Tuning a minibinder against an NADPH-dependent FMN reductase-like protein

The target is an NADPH-dependent FMN reductase-like domain-containing protein from the Bacteroidota/Chlorobiota group.

Target sequence: MKKIFAINGSPRANSNSGLLLDSFLNGATKSHAGITQYRTNELNIKNCTGCLRCNLIKRCSLRDDDWEKISHEMQASDVIVFASPVYFHHFPAGVKTIIDRFRSFINVQITEESIIHTPWHEWKKDFVLLLSMGSSDPVDAKPIIELFEFMIEVLGPESRLHVIAGTRLAVSRQITMTREELEVLYPKLQIPVELAEKDAAVNKQILTTANELGAQLAEL

The starting minibinder, 65 residues long: DDVIIEIRDKDGDVLLSVRIDPDNIVTINLRFNAGGALLYQRARASDPRALPNIRFQIRQAERQL

A model of the two together, with the target as the first chain:
């Protein structure tokens, strides 16, 4: 049985990235995955302080929050999913707080010329990013993608990265709207109404793609 | 040098690209509706699961043709 760990990084009900996550997890359930998921606002995760005690003890020394629990669940998982809006070309602060605690998974040695990163245990996992953004161009997700490419290289380069980025998504549940609903919405947002038909079709397609990816990654 | 395979739509815009870089990393990008939404996947070329990524993206691309 595949184990999937998922973070919903949006504070809003019926967020576009949350609906992408729902579709992904629905597909994974069809392949009988075990699913553990959290919203970032359900978790008490303190900021990494840069104390470096994890280099000595091979785990984070901050234990009075939810990190110990979710770090064990992540390490035990086969698939790690982050569903998030893109705010100002990156994660919302709540998601980035979790990402910063990944520091505790590695040993860092500073040399004269460089930094050597060595994971305590090499990971071989699927990382999934389910992103939504207001921009028409997915380039706004590039910094997030580059961060995960770095994380894969230092945690275990045999891991895979999968990204679905939905664009021109501004309001809650927009990704599920019909053409007719988008024709009502777009004038209010000063978006050309002519885009509504194509965007409804693309949105339906990326929800289907997320579902199929969830099913595929959950297969034995 | 990189090896790049591209499939373009009728307007000449890249629809699907497969890239293998000198470090034997396979990246695959599909753009929905000529520059809109994105499907991106990355794996080591030595990973037997890199081929399933390519097949997955071809299926998604076929729906746009």
């Amino acid at each position: 049985m595949k184990k999937i760990f998922a973070i919903n990084g949006s504070p809003r009900a019926n967020s576009n990235s949350g609906l992408l996550l729902d579709s992904f997890l629905n597909g994974a359930t069809k392949s009988h995955a075990g699913i553990t998921q959290y919203r970032t606002n359900e978790l008490n995760i303190k900021n990494c302080t840069g104390c470096l005690r994890c280099n000595l003890i091979k785990r984070c020394s901050l234990r009075d929050d939810d990190w110990e629990k979710i770090s064990h669940e992540m390490q035990a998982s086969d698939v790690i999913v982050f569903a998030s809006p893109v705010y100002f070309h990156h994660f919302p602060a709540g998601v980035k707080t979790i990402i910063d605690r990944f520091r505790s998974f590695i040993n860092v040695q500073i040399t004269e010329e460089s930094i050597i990163h060595t994971p305590w245990h090499e990971w071989k996992k699927d990382f999934v990013l389910l992103l939504s953004m207001g921009s028409s161009d997915p380039v706004d997700a590039k910094p997030i993608i580059e961060l995960f490419e770095f994380m894969i290289e230092v945690l275990g380069p045999e891991s895979r990265l999968h990204v679905i980025a939905g664009t021109r998504l501004a309001v809650s549940r927009q990704i599920t709207m019909t053409r007719e609903e988008l024709e009502v919405l777009y004038p209010k947002l000063q978006i050309p109404v002519e885009l509504a038909e194509k965007d409804a079709a693309v949105n339906k397609q990326i929800l289907t793609t997320a579902n199929e990816l969830g099913a595929q990654l959950a297969e034995l | 040098d990189d090896v790049i395979i591209e499939i373009r739509d009728k307007d000449g815009d890249v629809l699907l690209s497969v890239r293998i870089d000198p470090d034997n990393i396979v990246t695959i990008n599909l753009r929905f509706n000529a520059g809109g939404a994105l499907l991106y996947q990355r794996a080591r070329a030595s990973d037997p699961r890199a081929l399933p990524n390519i097949r997955f993206q071809i299926r998604q691309a076929e729906r746009q043709l």

The site centres on a target strand running from Arg160 to Gly166, which pairs with the binder's fourth strand. Target helices flank it, with Pro138, Ile145 and Glu149 on one side and Thr209, Glu212 and Leu213 on the other. All structures and binding effects described here are computed predictions, not measurements. Each design edits the incumbent, the best binder so far, and is compared with it.

1. Suppose we introduce F32Q/R42E: what happens to binding? Phe32 rests against the target's Val202, Gln205 and Ile206, while Arg42 touches its Glu149, salt-bridges Glu153 and pairs with the Leu161 backbone. Result: Predicted binding falls sharply, and the starting design stays. The variant cannot be placed reliably on the target. Lost hydrophobic packing and charge repulsion are both plausible causes, but this design cannot separate them.

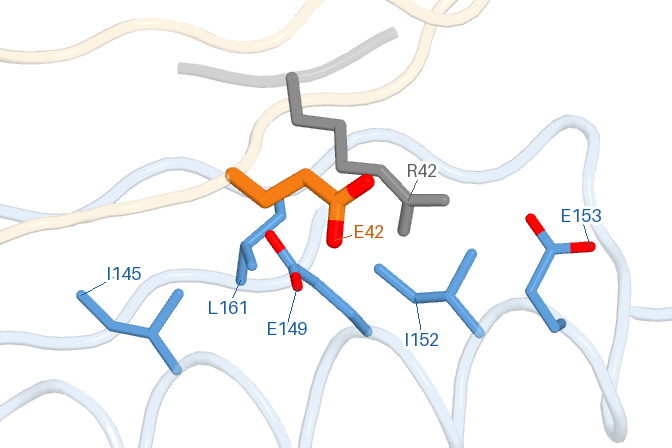
R42E overlaid on the earlier pose, with the old side chain gray, the new one orange and target residues, including Glu149 and Glu153, blue. Each close-up shows one of several predicted models, with close polar atoms joined by dashes; only those that persist from model to model count as bonds in the text.

2. In which direction does L38F push binding? Leu38 touches the target's Pro138 and shares a backbone hydrogen bond with Ala165. Result: Upward, by prediction, and L38F joins the incumbent. Phe38 keeps those contacts and also packs against the target's Ala141, Ile145, Val163 and Ala165. The ring probably fills a hydrophobic pocket between helix and strand that leucine leaves partly empty.

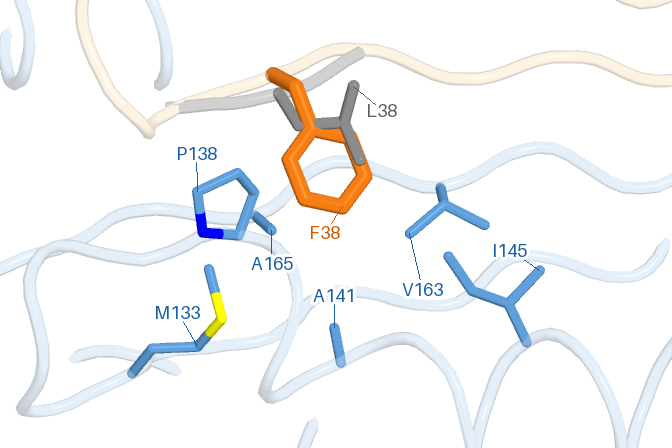
L38F among the target's Pro138, Ala141, Ile145, Val163 and Ala165.

3. Does A43F make this a weaker binder? Ala43, on the pairing strand, lies against the target's Arg160. Result: No, a stronger one is predicted, and the edit is kept. Phe43 has the same partner, and its ring may cover more of the long arginine side chain. Nearby, the binder's Arg44 gains a hydrogen bond to the target's Pro157 backbone.

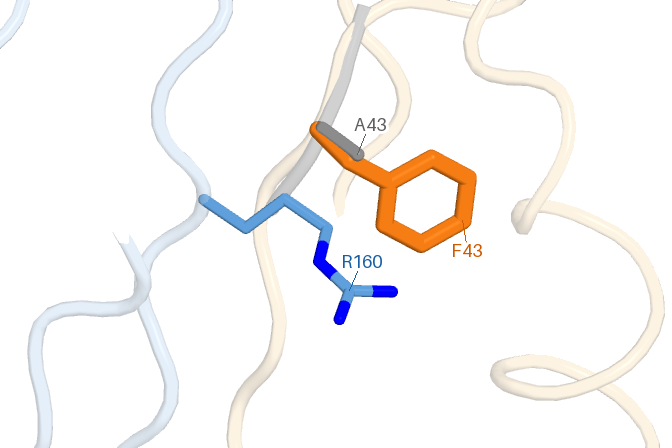
A43F beside the target's Arg160.

4. Would G36V be a step backward? Gly36 sits in a binder loop, just grazing the target's Met133, Ser136, Pro138 and Thr167. Result: Yes, modelled binding worsens greatly, so glycine stays. Val36 makes a backbone hydrogen bond to Thr167, but the binder's Phe38 loses touch with the target's Ala141. A branched side chain may crowd this loop or resist a shape that glycine adopts easily.

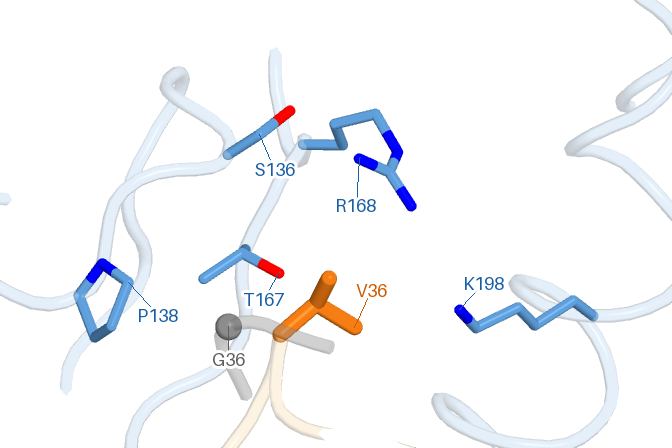
G36V near the target's Ser136, Pro138 and Thr167.

5. Is Y40R likely to reinforce the interaction? Tyr40 lies on the target's Ile145 and Val163 and hydrogen-bonds to Glu149. Result: No, it is predicted to stay about as it is, and the incumbent stands. Arg40 retains the backbone pairing with Val163 and salt-bridges Glu149, perhaps making up for the lost ring packing.

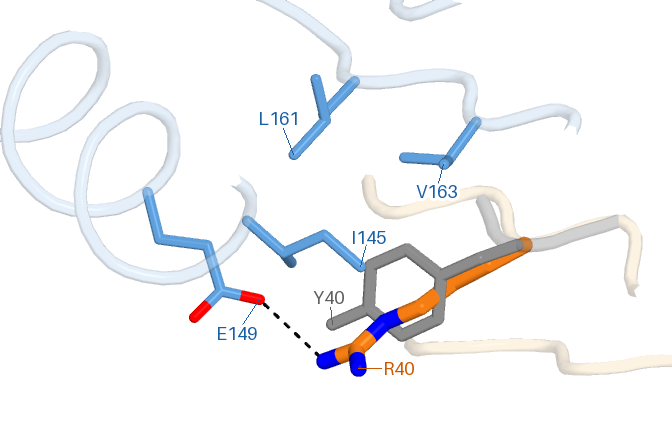
Y40R with the target's Ile145, Glu149 and Val163.

6. What happens to binding with L39F? Leu39, on the strand's opposite face, touches the target's Ile164 and Thr209. Result: Computed binding barely moves, so leucine remains. Phe39 also reaches the target's Leu213, while the binder's Phe56 loses contact with Thr209. The gain and loss may cancel.

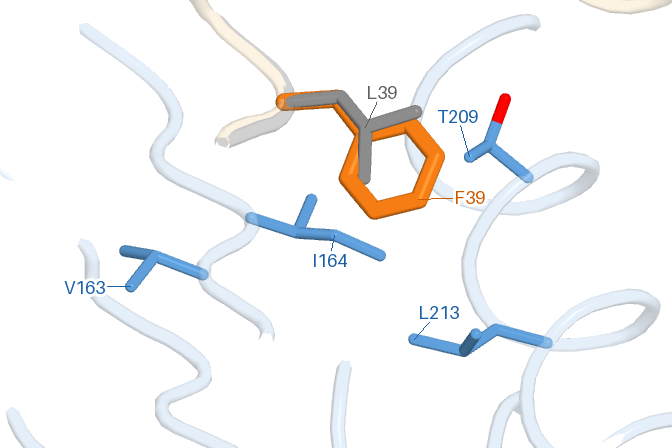
L39F near the target's Ile164, Thr209 and Leu213.

7. Which way does the reversal F38L push binding? Phe38 occupies the target pocket lined by Pro138, Ala141, Ile145, Val163 and Ala165. Result: Downward in the prediction, so Phe38 stays. Leucine preserves the backbone bond but packs only against Pro138, supporting the idea that filling this pocket matters.

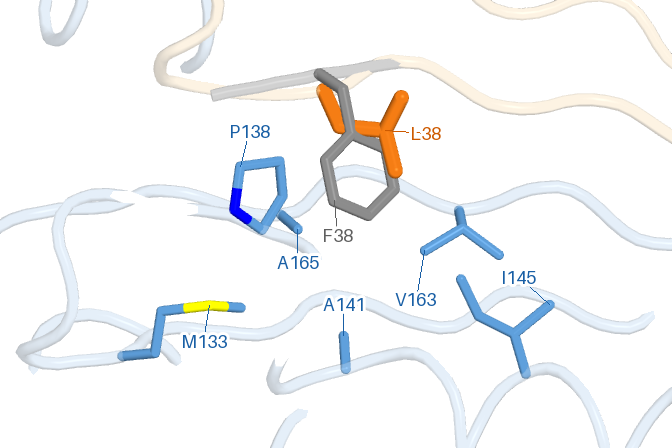
F38L among the target's Pro138, Ala141, Ile145, Val163 and Ala165.

8. Does R31W weaken the binder? Arg31, on its third strand, only brushes the target's Pro138. Result: No, expected binding is essentially unchanged, and the edit is dropped. Trp31 settles against Pro138, but extra contact at this spot seems to add little.

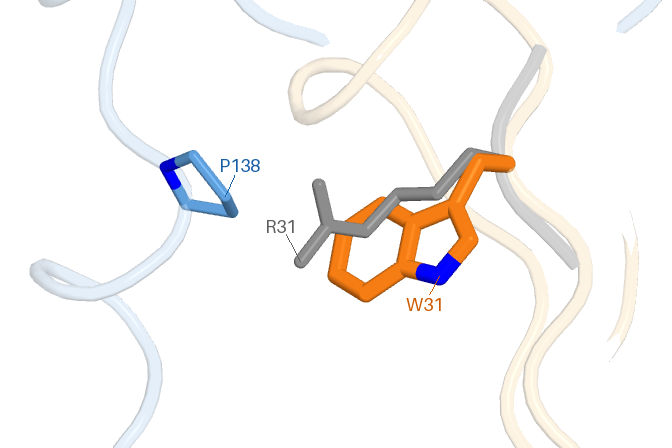
R31W beside the target's Pro138.

9. Would F38Y set the binder back? Phe38 spans the target pocket from Pro138 and Ala141 across to Val163 and Ala165. Result: No, the prediction is more like standing still, and phenylalanine is retained. Tyr38 packs against the target's Pro138, Ile145 and Ala165, though no longer Ala141 or Val163. Either aromatic ring apparently fills enough of the space.

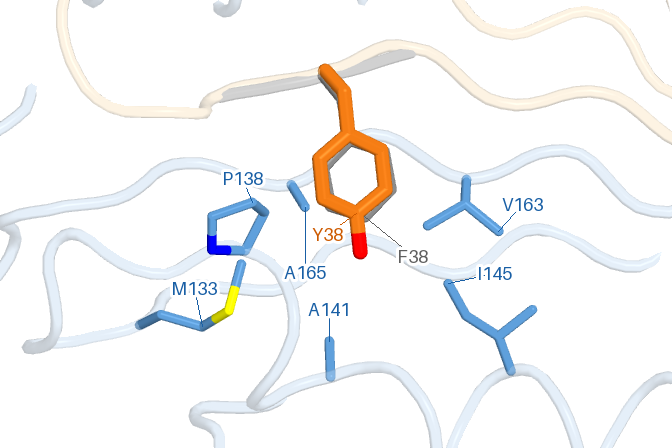
F38Y with the target's Pro138, Ile145 and Ala165.

10. Is Q60Y likely to strengthen the interaction? Gln60, on the binder's helix, touches the target's Thr209 and hydrogen-bonds to both it and Glu212. Result: No, the modelled interaction is badly undermined, and Gln60 stays. Tyr60 finds no lasting partner, and the binder's Leu39 also loses contact with Thr209. The bulky ring probably cannot reproduce glutamine's hydrogen-bond geometry.

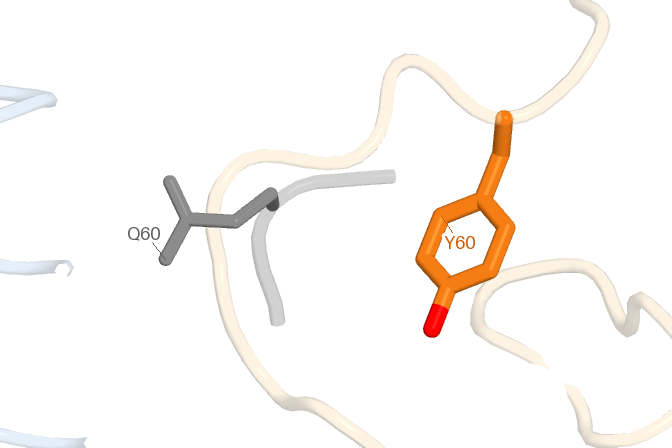
Q60Y with the old binder overlaid on the new pose and no target residue near enough to draw.

11. Suppose R42E is made alone: what happens to binding? In the incumbent, Arg42 salt-bridges the target's Glu149 and Glu153 and pairs with the Leu161 backbone. Result: Predicted binding drops steeply, and the incumbent holds. No dependable pose emerges, as in the first design. An acid facing these target glutamates probably turns attraction into repulsion. The effect of F32Q alone remains unknown.

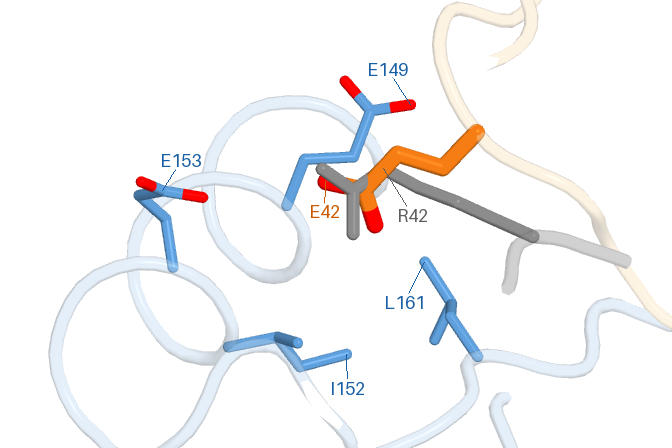
R42E near the target's Glu149, Glu153 and Leu161.

12. In which direction does Q41I move binding? Gln41, midway along the pairing strand, lies against the target's His162 and hydrogen-bonds to it. Result: Far downward by computation, so Gln41 is kept. The bound arrangement is too uncertain to read contacts from. Isoleucine's side chain cannot make that hydrogen bond, and its branched shape may also fit poorly.

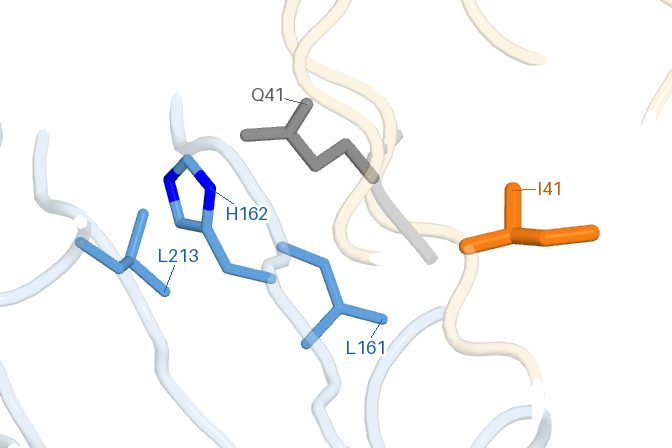
Q41I overlaid on the earlier pose, with the target's Leu161, His162 and Leu213.

13. Does N53L/Q57A make for a weaker binder? On the binder's helix, Asn53 hydrogen-bonds to the target's Arg160, while Gln57 has no consistent target partner. Result: No, it is predicted to bind more strongly, and both edits enter the incumbent. Leu53 rests against the target's His162, and Ala57 still has no regular contact. The new nonpolar packing may help, but other contacts shift too, and neither edit is tested alone.

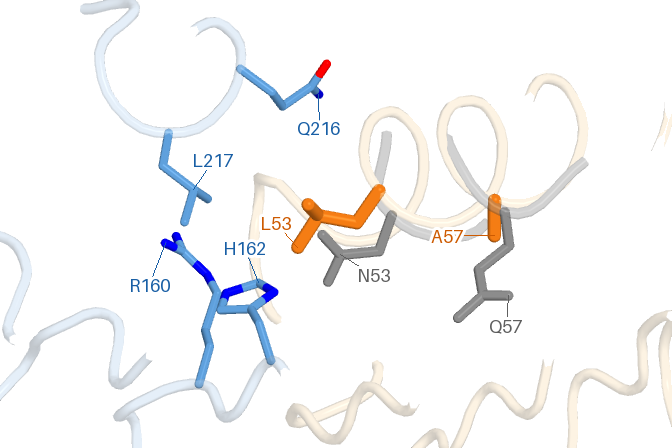
N53L/Q57A with the target's Arg160, His162, Gln216 and Leu217.

14. Would R49D/P52A be a step backward? Arg49, on the same helix, sits near the target's positively charged Lys2, leans on Arg160 and hydrogen-bonds to the Gln216 backbone. The binder's Pro52 only skims Gln216. Result: No, predicted binding holds roughly level, and neither edit is carried forward. Asp49 salt-bridges Arg160 and touches the target's Leu220, while Ala52 makes only glancing contact. Better charge pairing may be offset by the lost hydrogen bond or by the proline edit.

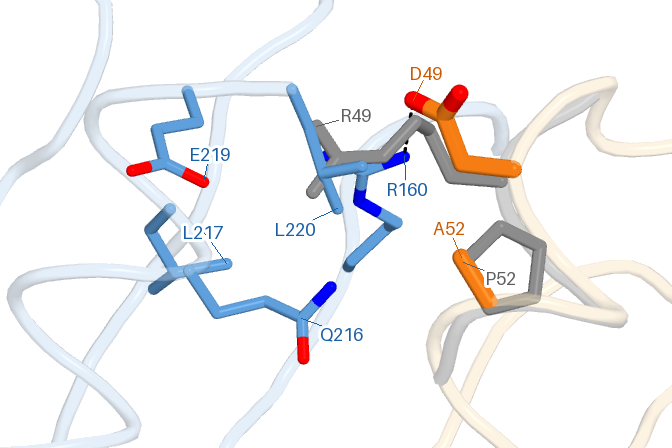
R49D/P52A near the target's Arg160, Gln216 and Leu220.

15. Is F56A likely to reinforce the interaction? Phe56 extends from the binder's helix onto the target's Thr209, Glu212, Leu213 and Gln216. Result: No, computed binding is left much as it was, and the incumbent remains. Ala56 merely grazes Gln216, while the binder's Asn33 regains contact with the target's Lys198. The contacts do not explain why losing the ring costs so little.

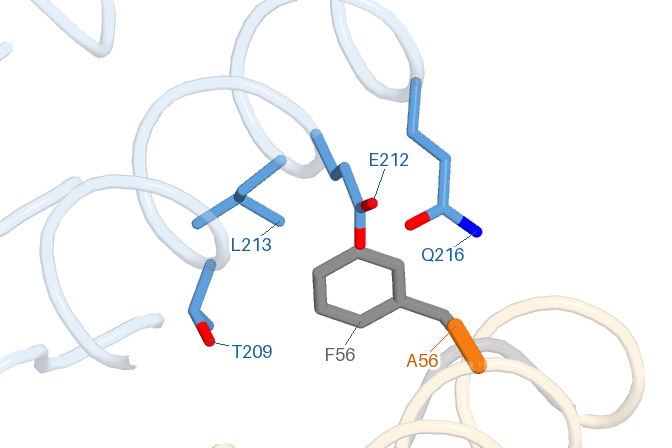
F56A with the target's Thr209, Glu212, Leu213 and Gln216.

The best overall is design 13, which carries L38F/A43F/N53L/Q57A. It is predicted to bind far better than the start, with a confidently modelled interface.

Final sequence: DDVIIEIRDKDGDVLLSVRIDPDNIVTINLRFNAGGAFLYQRFRASDPRALPLIRFAIRQAERQL

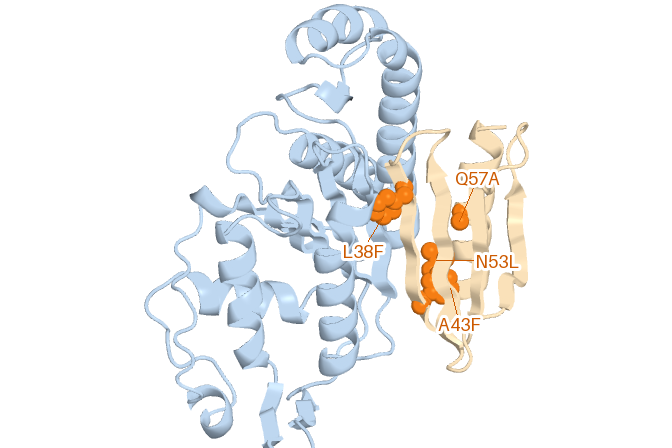
The final complex, with the target pale blue, the binder pale orange and side chains that differ from the start as orange spheres.

For this target, the predictions favor a binder strand paired with the backbone of the target's Leu161, Val163 and Ala165. Along that binder strand, they prefer an aromatic ring at 38 for the hydrophobic pocket, glutamine at 41 for the target's His162, arginine at 42 beside its glutamates, and phenylalanine at 43 against its Arg160. On the binder's helix, they favor hydrogen-bonding Gln60 and the combination of Leu53 and Ala57.

Binder positions 31, 39, 40, 49, 52 and 56 tolerate the edits tried, and an added salt bridge does not guarantee a predicted gain. The predictions argue against valine in place of Gly36, leucine at 38, an acid at 42, and replacing Gln41 with isoleucine or Gln60 with tyrosine.